# Antibody variants against a Rhodobacterales D-galactarate dehydratase

The surface that this antibody Fv covers on D-galactarate dehydratase from Rhodobacterales consists mostly of loops, with some helix and strand. It combines nonpolar proline and leucine side chains with polar groups that can form hydrogen bonds.

Target sequence: MSSEQLAAVTAVTRAPSPRPAARATPAQLDTTTAEQKAAAAKAPETSEVKLGTTVASLGNPTEGGFWIKTPLVKARGVGRIRNPENGKSAKVDLIPLDAPASGGSQVSLPALQLIGVSLTDLPVIEVFKS

Starting Fv: VH: QVQLQESGPGLVKPSETLSLTCTVSGFSVSNYDWHWVRQAPGKGLEWLGVILRSGFAVYNTPFTSRLTISVDTSKNQFSLKLSSVTAADTAVYYCARDDRNVIDHWGQGTLVTVSS VL: EIVLTQSPDFQSVTPKEKVTITCRASQSVYKSLHWYQQKPDQSPKLLIKHATTLVSGIPSRFSGSGSGTDFTLTINSLEAEDAATYYCQQSLNLPHTFGQGTKLEIK

In silico complex, binder last:
């Protein structure tokens, strides 16, 4: 992936941290824009490499943007997660998680919402590298 | 066996804070997500909020300014505080366990009356 | 917020009859829809999870069907002990929401 391609993808997946609030709603915790959501949900124009499946859980909701922390990668990159139950997918930052692959992955609040996963669910999702 | 038991004062004066505790037996409070739900006399069920196993709480919109849900892992408990109560907050309050997106266990409920 | 509308609000029924209760969601909840039974002065009890999955220990006369926006709870041969209020609940989006309830009484 070229430096320019990485910059374009980062503009889609990065968003500011929400303000901390003991009484926050999901809407207040999601700092991604409608434009970012549309771009992240757009089907990929190029083939992606499937890295595997993982059990997804909500990660730290104060970390903004579209991301997954997963043992399926060893270096930071860009990719996609897909919910096989409904076919929805989202472009995400791939962040290494130092844990056994069987331990599952942590997914950002906006990414889970974009692929139609409830924040209290622990679904199996598919992970792709761009 | 999973058991959930609500405890706290049954009578709270208007404008004061309603405070309830749910004691969890049979499972670690750290391994599940935990809900509070209430039911005014003769009315339906109203979802108040959830505290996720990460310690992060999410509240129903009408309650975001008054409601705090928290966890005490050392006592295996989670709690609710609802400030500035009125008669409209009179209800049976239930604590409940979420297991993988399903509320599968409920406490017995405790009636809280808001009255002078 | 996803609104759940149940029908009917109230039904008086004869034992051994088939009863259906419907729940309609204001937008798709896929299969993230659950059914609860609440008898007078008792806590709600989970009957059906994920629209169609019967919970262990619940009698087989109960069944659930549907996905998306239209869901049905069926009691195939009503027994007197089934007199209760029934609620649907969606868990796809926060805030989670309940239907308004359907009260079944025995004639």
């Amino acid at each position: 992936m070229s430096s320019e391609q990485l910059a374009a993808v980062t503009a889609v997946t990065r968003a500011p941290s929400p303000r901390p609030a003991a009484r926050a709603t999901p809407a207040q915790l999601d700092t991604t824009t409608a434009e970012q959501k549309a771009a992240a949900a757009k089907a990929p124009e190029t083939s992606e490499v499937k890295l595997g499946t993982t059990v997804a859980s909500l990660g730290n909701p104060t970390e903004g943007g579209f991301w997954i922390k997963t043992p399926l990668v060893k270096a930071r990159g860009v990719g996609r997660i897909r919910n096989p139950e409904n076919g929805k997918s989202a472009k995400v930052d791939l962040i290494p998680l130092d844990a056994p692959a069987s331990g599952g992955s942590q997914v950002s609040l906006p990414a889970l919402q974009l692929i139609g996963v409830s924040l209290t669910d622990l679904p199996v999702i598919e992970v792709f590298k761009s | 066996q999973v058991q959930l038991q609500e405890s706290g004062p049954g009578l709270v004066k208007p404008s004061e804070t309603l405070s309830l505790t749910c004691t969890v037996s049979g499972f670690s409070v750290s391994n599940y997500d935990w809900h509070w739900v209430r039911q005014a006399p003769g009315k339906g069920l109203e979802w108040l909020g959830v505290i996720l196993r990460s310690g992060f709480a999410v509240y129903n919109t009408p309650f975001t300014s008054r409601l705090t849900i928290s966890v005490d892992t050392s006592k295996n408990q989670f709690s609710l505080k609802l400030s500035s109560v009125t008669a409209a907050d009179t209800a049976v309050y239930y604590c409940a366990r979420d297991d993988r997106n399903v509320i599968d266990h409920w406490g017995q409920g405790t009636l809280v009356t808001v009255s002078s | 917020e996803i609104v759940l509308t149940q029908s009917p609000d109230f039904q008086s029924v004869t034992p051994k009859e088939k009863v259906t209760i419907t729940c309609r969601a204001s937008q798709s909840v896929y299969k993230s829809l659950h059914w609860y039974q609440q008898k007078p002065d008792q806590s709600p009890k989970l009957l059906i999870k994920h629209a169609t999955t019967l919970v262990s220990g619940i009698p087989s006369r109960f069944s659930g069907s549907g996905s998306g926006t239209d869901f049905t709870l069926t009691i195939n041969s009503l027994e007197a002990e089934d007199a209760a209020t029934y609620y649907c609940q969606q868990s796809l989006n926060l805030p989670h929401t309940f239907g308004q309830g359907t009260k079944l009484e025995i004639k």

Residues are numbered sequentially along each chain, without an antibody numbering scheme. Every structure and binding outcome here comes from computation, and none from experiment.

At the start, heavy-chain CDR-H2 lies against target Arg23, Pro26, Leu29, Pro61 and Leu122, while CDR-H3 meets the target loop carrying Ser118, Thr120 and Asp121. The light chain reaches that same loop, along with target Pro26 and Lys88. Each variant is built on the baseline, the best design so far, and compared with it.

## 1. Heavy-chain Phe56Ile

Relative to the baseline, Phe56Ile is predicted to bind far worse. In CDR-H2, the phenylalanine rests against target Leu29 and Pro61, whereas isoleucine yields no reliable model of the complex. Isoleucine is also hydrophobic, but its shorter, branched side chain may cover too little of this surface.

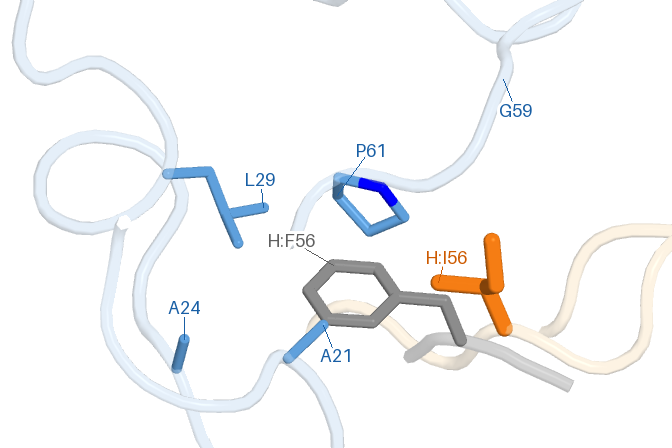
Heavy-chain Phe56Ile is shown with the old side chain in gray, the new one in orange and target residues, including Leu29 and Pro61, in blue. Dashes in these pictures mark polar contacts in a single prediction; a bond that most other predictions lack is treated as absent in the text.

## 2. Light-chain Leu94Tyr

The prediction for Leu94Tyr is much poorer binding. This CDR-L3 leucine touches target Pro26 and Leu119, bridging segments that lie far apart in sequence. The variant cannot be placed with confidence, so crowding by the larger, hydroxyl-bearing ring is only a possible explanation.

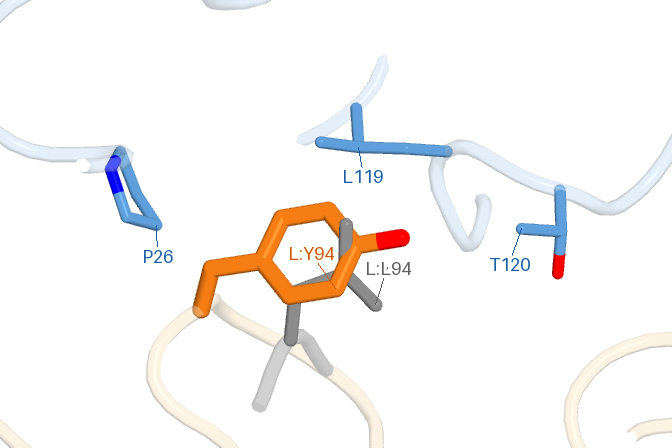
Light-chain Leu94Tyr is shown with target Pro26, Leu119 and Thr120.

## 3. Heavy-chain Phe56Ser

With Phe56Ser, the Fv is expected to hold the target far more loosely than the baseline does. A small polar side chain replaces the ring that covers target Leu29 and Pro61, and no dependable binding arrangement emerges. Lost nonpolar packing is a plausible cause, as with isoleucine.

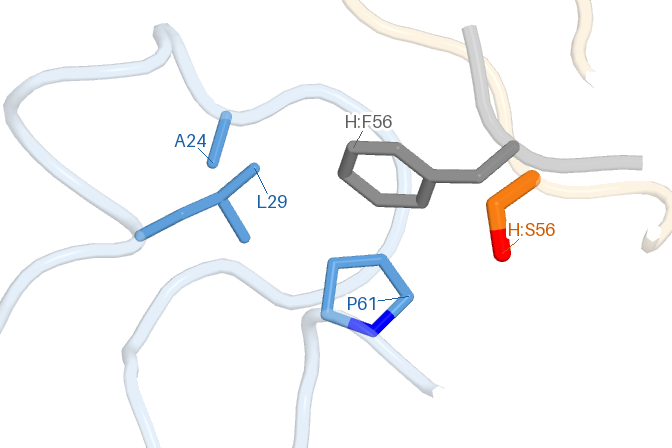
Heavy-chain Phe56Ser is shown with target Ala24, Leu29 and Pro61.

## 4. Light-chain Leu94His

Compared with the baseline, Leu94His is computed to bind far worse. Its position on the target is uncertain, so no new contacts can be assigned. Histidine and tyrosine both bring flat rings with polar atoms, which suggests that target Pro26 and Leu119 are better matched by aliphatic leucine.

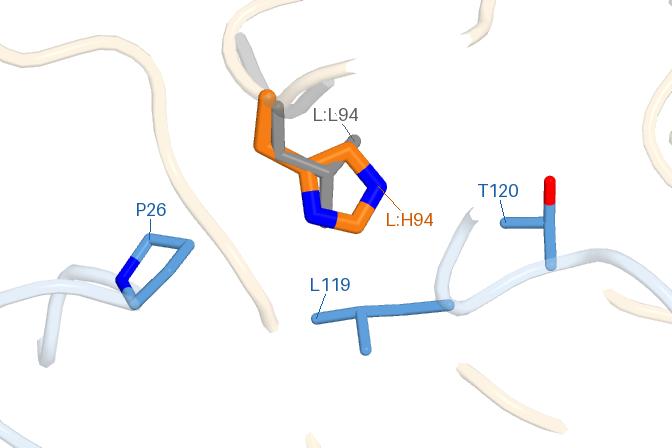
Light-chain Leu94His is laid onto the baseline pose beside target Pro26, Leu119 and Thr120.

## 5. Heavy-chain Val58Phe

The modelled result of Val58Phe is greatly improved binding. Valine at this CDR-H2 position reaches only target Pro26. Phenylalanine keeps that contact and extends to target Leu29, Leu58, Leu109 and Leu119. The ring appears to fill a leucine-lined hollow, shielding nonpolar surface that valine is too short to bury. This variant becomes the baseline.

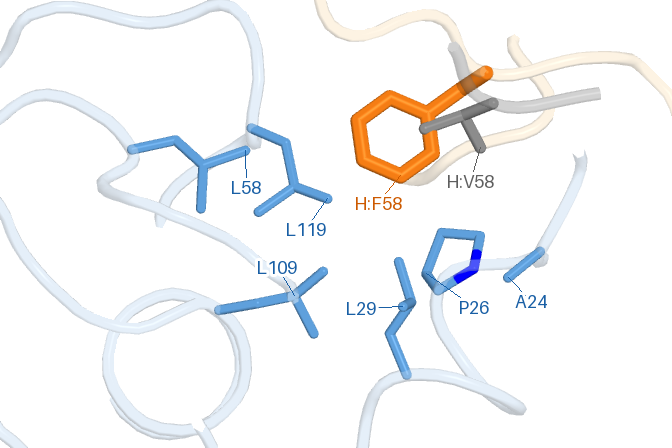
Heavy-chain Val58Phe is shown with target Pro26, Leu29, Leu58, Leu109 and Leu119.

## 6. Light-chain Leu92His

With Leu92His, the Fv is predicted to bind about as tightly as the baseline. Either residue at this CDR-L3 position hydrogen-bonds to target Ser118 through its backbone, which may explain the tolerance.

Nearby contacts shift. Heavy-chain Asn101 loses its hydrogen bond to target Ser118 and its backbone pairing with target Thr120, but now packs against that threonine. Light-chain His96 gains packing and a hydrogen bond there too. The baseline keeps leucine.

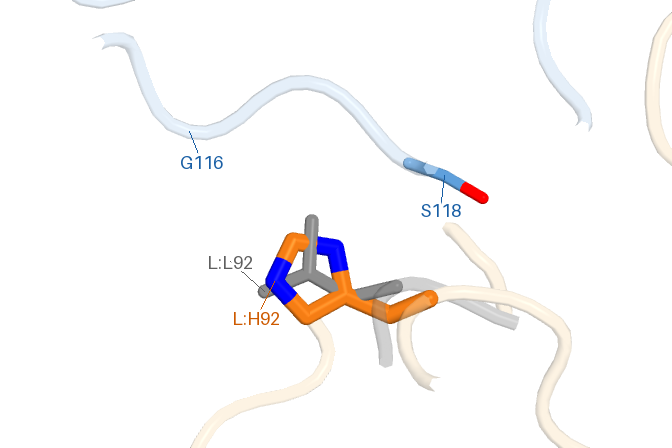
Light-chain Leu92His is shown with target Gly116 and Ser118.

## 7. Heavy-chain Phe58Tyr

Relative to the baseline, Phe58Tyr is expected to bind far worse. Tyrosine adds only a hydroxyl to the ring lodged among target Pro26 and the leucines, yet no convincing complex results. That hydroxyl may lack room, or it may have to shed water without finding a hydrogen-bond partner.

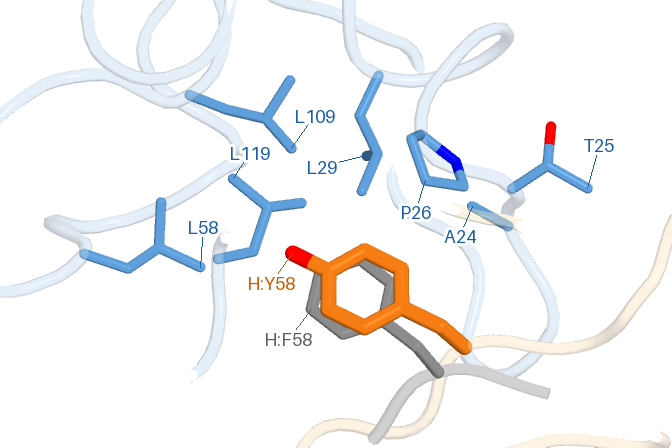
Heavy-chain Phe58Tyr is shown with target Pro26, Leu29, Leu58, Leu109 and Leu119.

## 8. Heavy-chain Asn101Ala

For Asn101Ala, the computed outcome is improved binding. This CDR-H3 residue gives up its side-chain hydrogen bonds to target Ser118 and Thr120, but keeps its backbone pairing with Thr120 and its packing against target Asp121. Light-chain Tyr30 gains packing against target Asn86 and Lys88, while light-chain Leu92 trades its backbone bond to target Ser118 for contact with target Gly116.

An interface hydrogen bond replaces bonds to water, so its net value can be small. Here the compact alanine may let the loops settle together more comfortably. The mutation is carried forward.

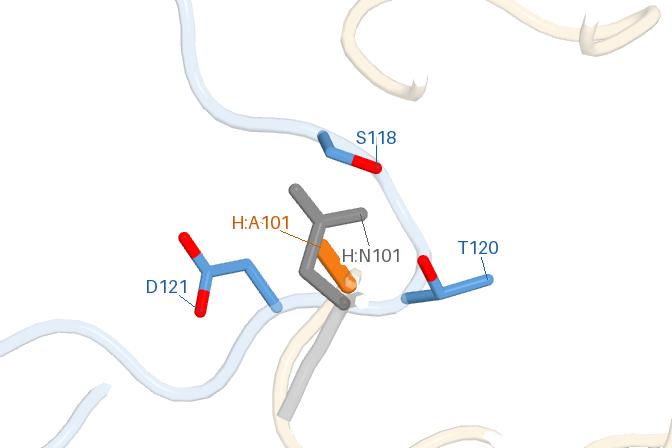
Heavy-chain Asn101Ala is shown with target Ser118, Thr120 and Asp121.

## 9. Heavy-chain Phe58Ala

With Phe58Ala, the Fv is modelled as binding far more loosely than the baseline. Alanine makes no lasting contact with the target, leaving behind the proline and leucines that the ring covers. Heavy-chain Phe56 picks up target Leu58, and heavy-chain Asp98 hydrogen-bonds to target Thr120, but these gains apparently cannot offset the vacated hollow.

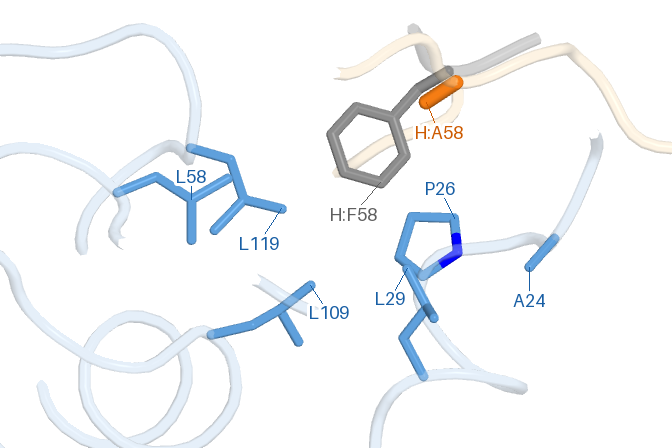
Heavy-chain Phe58Ala is shown with target Pro26, Leu29, Leu58, Leu109 and Leu119.

## 10. Light-chain Ser91Asp

Against the baseline, Ser91Asp is predicted to bind worse. The backbone hydrogen bond from this CDR-L3 position to target Ser118 persists, so the contacts do not explain the decline. One possibility is the cost of partly burying a negative charge.

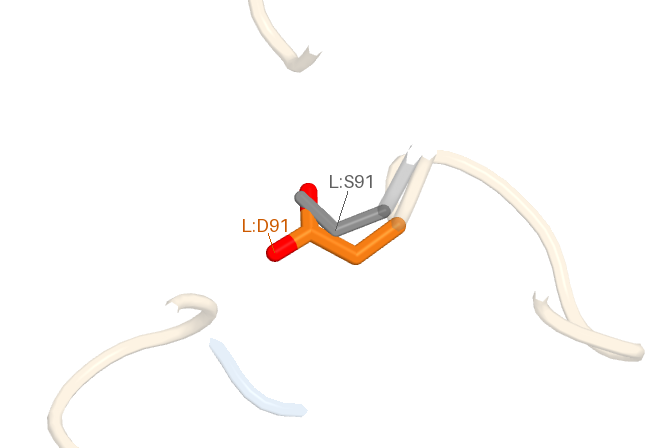
Light-chain Ser91Asp is shown with no target residue close enough to be drawn.

## 11. Heavy-chain Phe56Ile

On the present baseline, Phe56Ile leaves predicted binding essentially unaffected. Isoleucine keeps contact with target Pro61 and loses target Leu29, while heavy-chain Leu52 gains contact with target Thr120.

The same mutation carries a large predicted penalty in variant 1, before the baseline acquires heavy-chain Val58Phe + Asn101Ala. Heavy-chain Phe58 now also covers target Leu29 and may make the neighbouring ring dispensable, although the comparison does not separate the effects of the two mutations. The baseline retains heavy-chain Phe56.

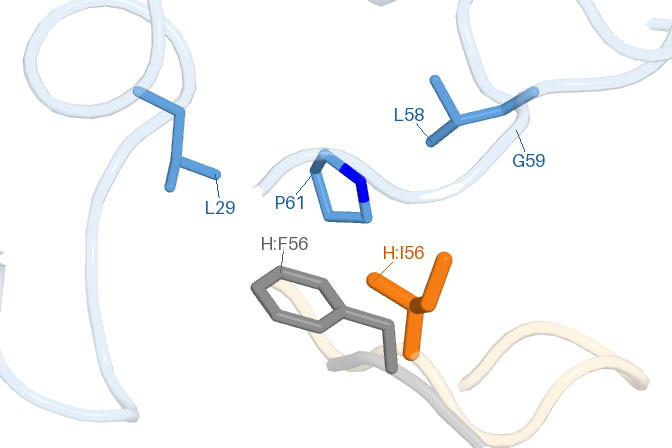
Heavy-chain Phe56Ile is shown with target Leu29, Leu58, Gly59 and Pro61.

## 12. Heavy-chain Val50His

With Val50His, the Fv is expected to bind much more loosely than the baseline. This CDR-H2 valine sits against target Thr120, which histidine only grazes. Heavy-chain Asp98 gains a hydrogen bond to that threonine, but heavy-chain Phe58 loses target Leu58 and Leu109, and light-chain Leu94 loses target Leu119. The bulkier, more polar side chain seems to disturb hydrophobic packing beyond its own position.

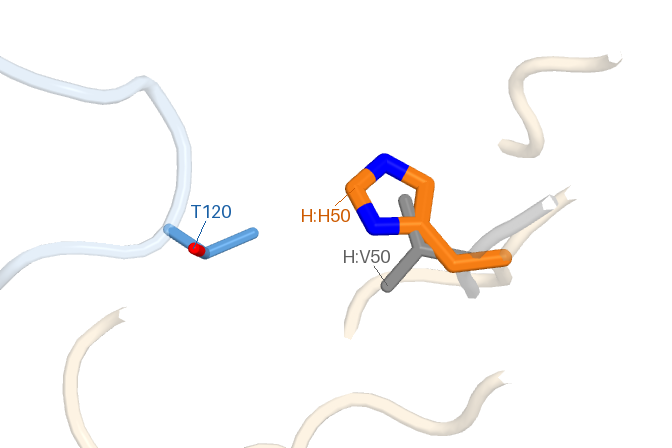
Heavy-chain Val50His is shown with target Thr120.

## 13. Light-chain Tyr30Gly

Relative to the baseline, Tyr30Gly is computed to bind about the same. The CDR-L1 tyrosine lies against target Asn86 and Lys88 and hydrogen-bonds to the lysine. Glycine maintains none of this, and light-chain Leu92 also loses target Gly116. These interactions seem to contribute little net stability, perhaps because water readily replaces them. Tyrosine stays in the baseline.

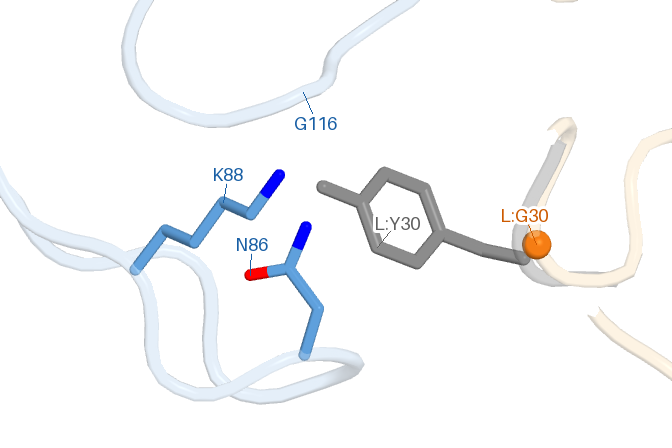
Light-chain Tyr30Gly is shown with target Asn86, Lys88 and Gly116.

## 14. Heavy-chain Ala101Leu

The prediction for Ala101Leu is far poorer binding. Alanine sits against target Asp121 with its backbone paired to target Thr120, whereas leucine gives no trustworthy bound structure. Since asparagine also ranks below alanine, the close approach of the backbones probably favors a small side chain.

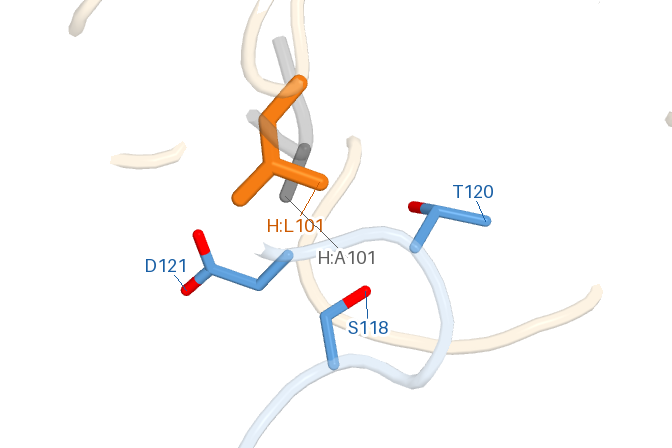
Heavy-chain Ala101Leu is shown with target Ser118, Thr120 and Asp121.

## 15. Heavy-chain Phe58Gln

With Phe58Gln, the modelled hold on the target is far looser than the baseline's. The binding geometry is too uncertain to assign contacts. Glutamine has length, but its flexible, polar side chain is presumably a poor substitute for a phenyl ring among target Pro26 and the surrounding leucines.

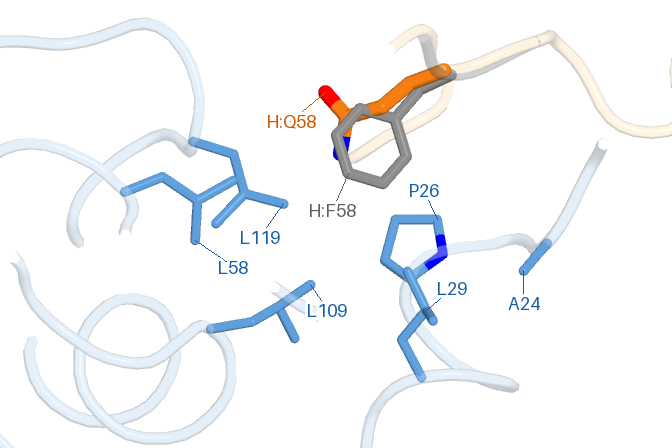
Heavy-chain Phe58Gln is laid onto the baseline pose beside target Pro26, Leu29, Leu58, Leu109 and Leu119.

## 16. Light-chain Ser32Tyr

Compared with the baseline, Ser32Tyr is predicted to bind better. Serine at this CDR-L1 position has no consistent contact with the target. Tyrosine lies along target Val117, Ser118 and Asp121, hydrogen-bonding to the Ser118 backbone and to Asp121. Light-chain Tyr30 also gains contact with target Gly116. The ring appears to span a gap and deliver its hydroxyl to polar partners, and the mutation is kept.

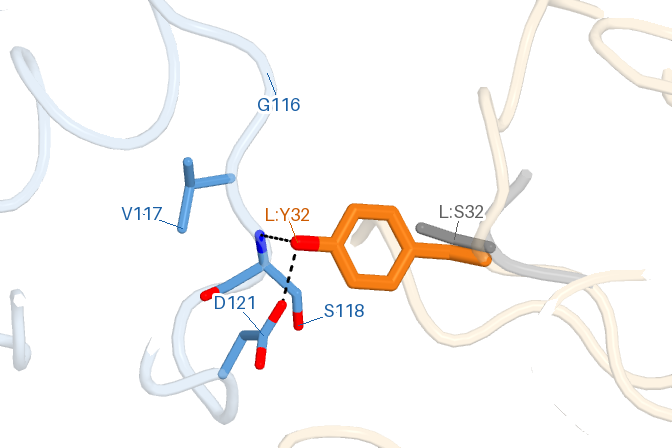
Light-chain Ser32Tyr is shown with target Gly116, Val117, Ser118 and Asp121.

## The final design

The best design overall combines heavy-chain Val58Phe + Asn101Ala with light-chain Ser32Tyr. It is predicted to bind far better than the starting Fv, and its interface is modelled with confidence.

Final Fv: VH: QVQLQESGPGLVKPSETLSLTCTVSGFSVSNYDWHWVRQAPGKGLEWLGVILRSGFAFYNTPFTSRLTISVDTSKNQFSLKLSSVTAADTAVYYCARDDRAVIDHWGQGTLVTVSS VL: EIVLTQSPDFQSVTPKEKVTITCRASQSVYKYLHWYQQKPDQSPKLLIKHATTLVSGIPSRFSGSGSGTDFTLTINSLEAEDAATYYCQQSLNLPHTFGQGTKLEIK

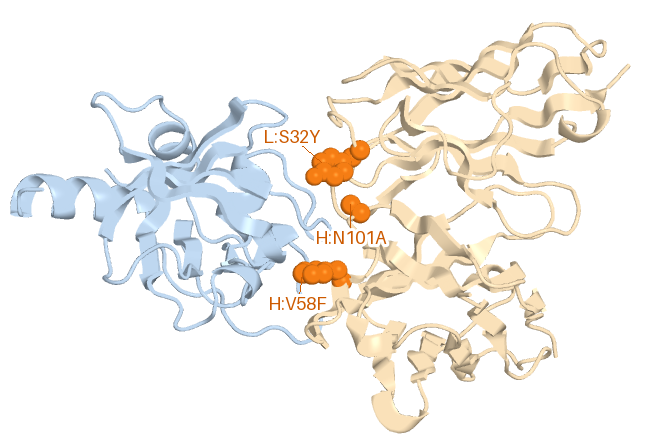
The whole final complex shows the target in pale blue, the Fv in pale orange and the side chains that differ from the start as orange spheres.

## What this target wants from a binder

The predictions favor phenylalanine at heavy-chain position 58, facing target Pro26, Leu29 and Leu58. Smaller residues (valine, alanine) and more polar ones (tyrosine, glutamine) all rank far lower. Nearby, they favor aliphatic light-chain Leu94 and heavy-chain Val50 over the polar rings tried there. Heavy-chain position 56 suits a hydrophobic residue against target Pro61, with isoleucine matching phenylalanine only in the improved background.

Along the target loop from Val117 to Asp121, the predictions favor a small residue at heavy-chain position 101, where the backbone supplies the hydrogen bond. They also favor tyrosine at light-chain position 32, where both ring and hydroxyl find partners. Light-chain positions 30 and 92 tolerate the substitutions tried. The final model also includes heavy-chain contacts with target Arg23 and a salt bridge from light-chain Lys31 to target Glu85, but no variant tests their value.

For stronger predicted binding, the changes to avoid are polar groups in the hydrophobic patch, a smaller side chain at heavy-chain position 58, added bulk at heavy-chain positions 50 and 101, and aspartate at light-chain position 91.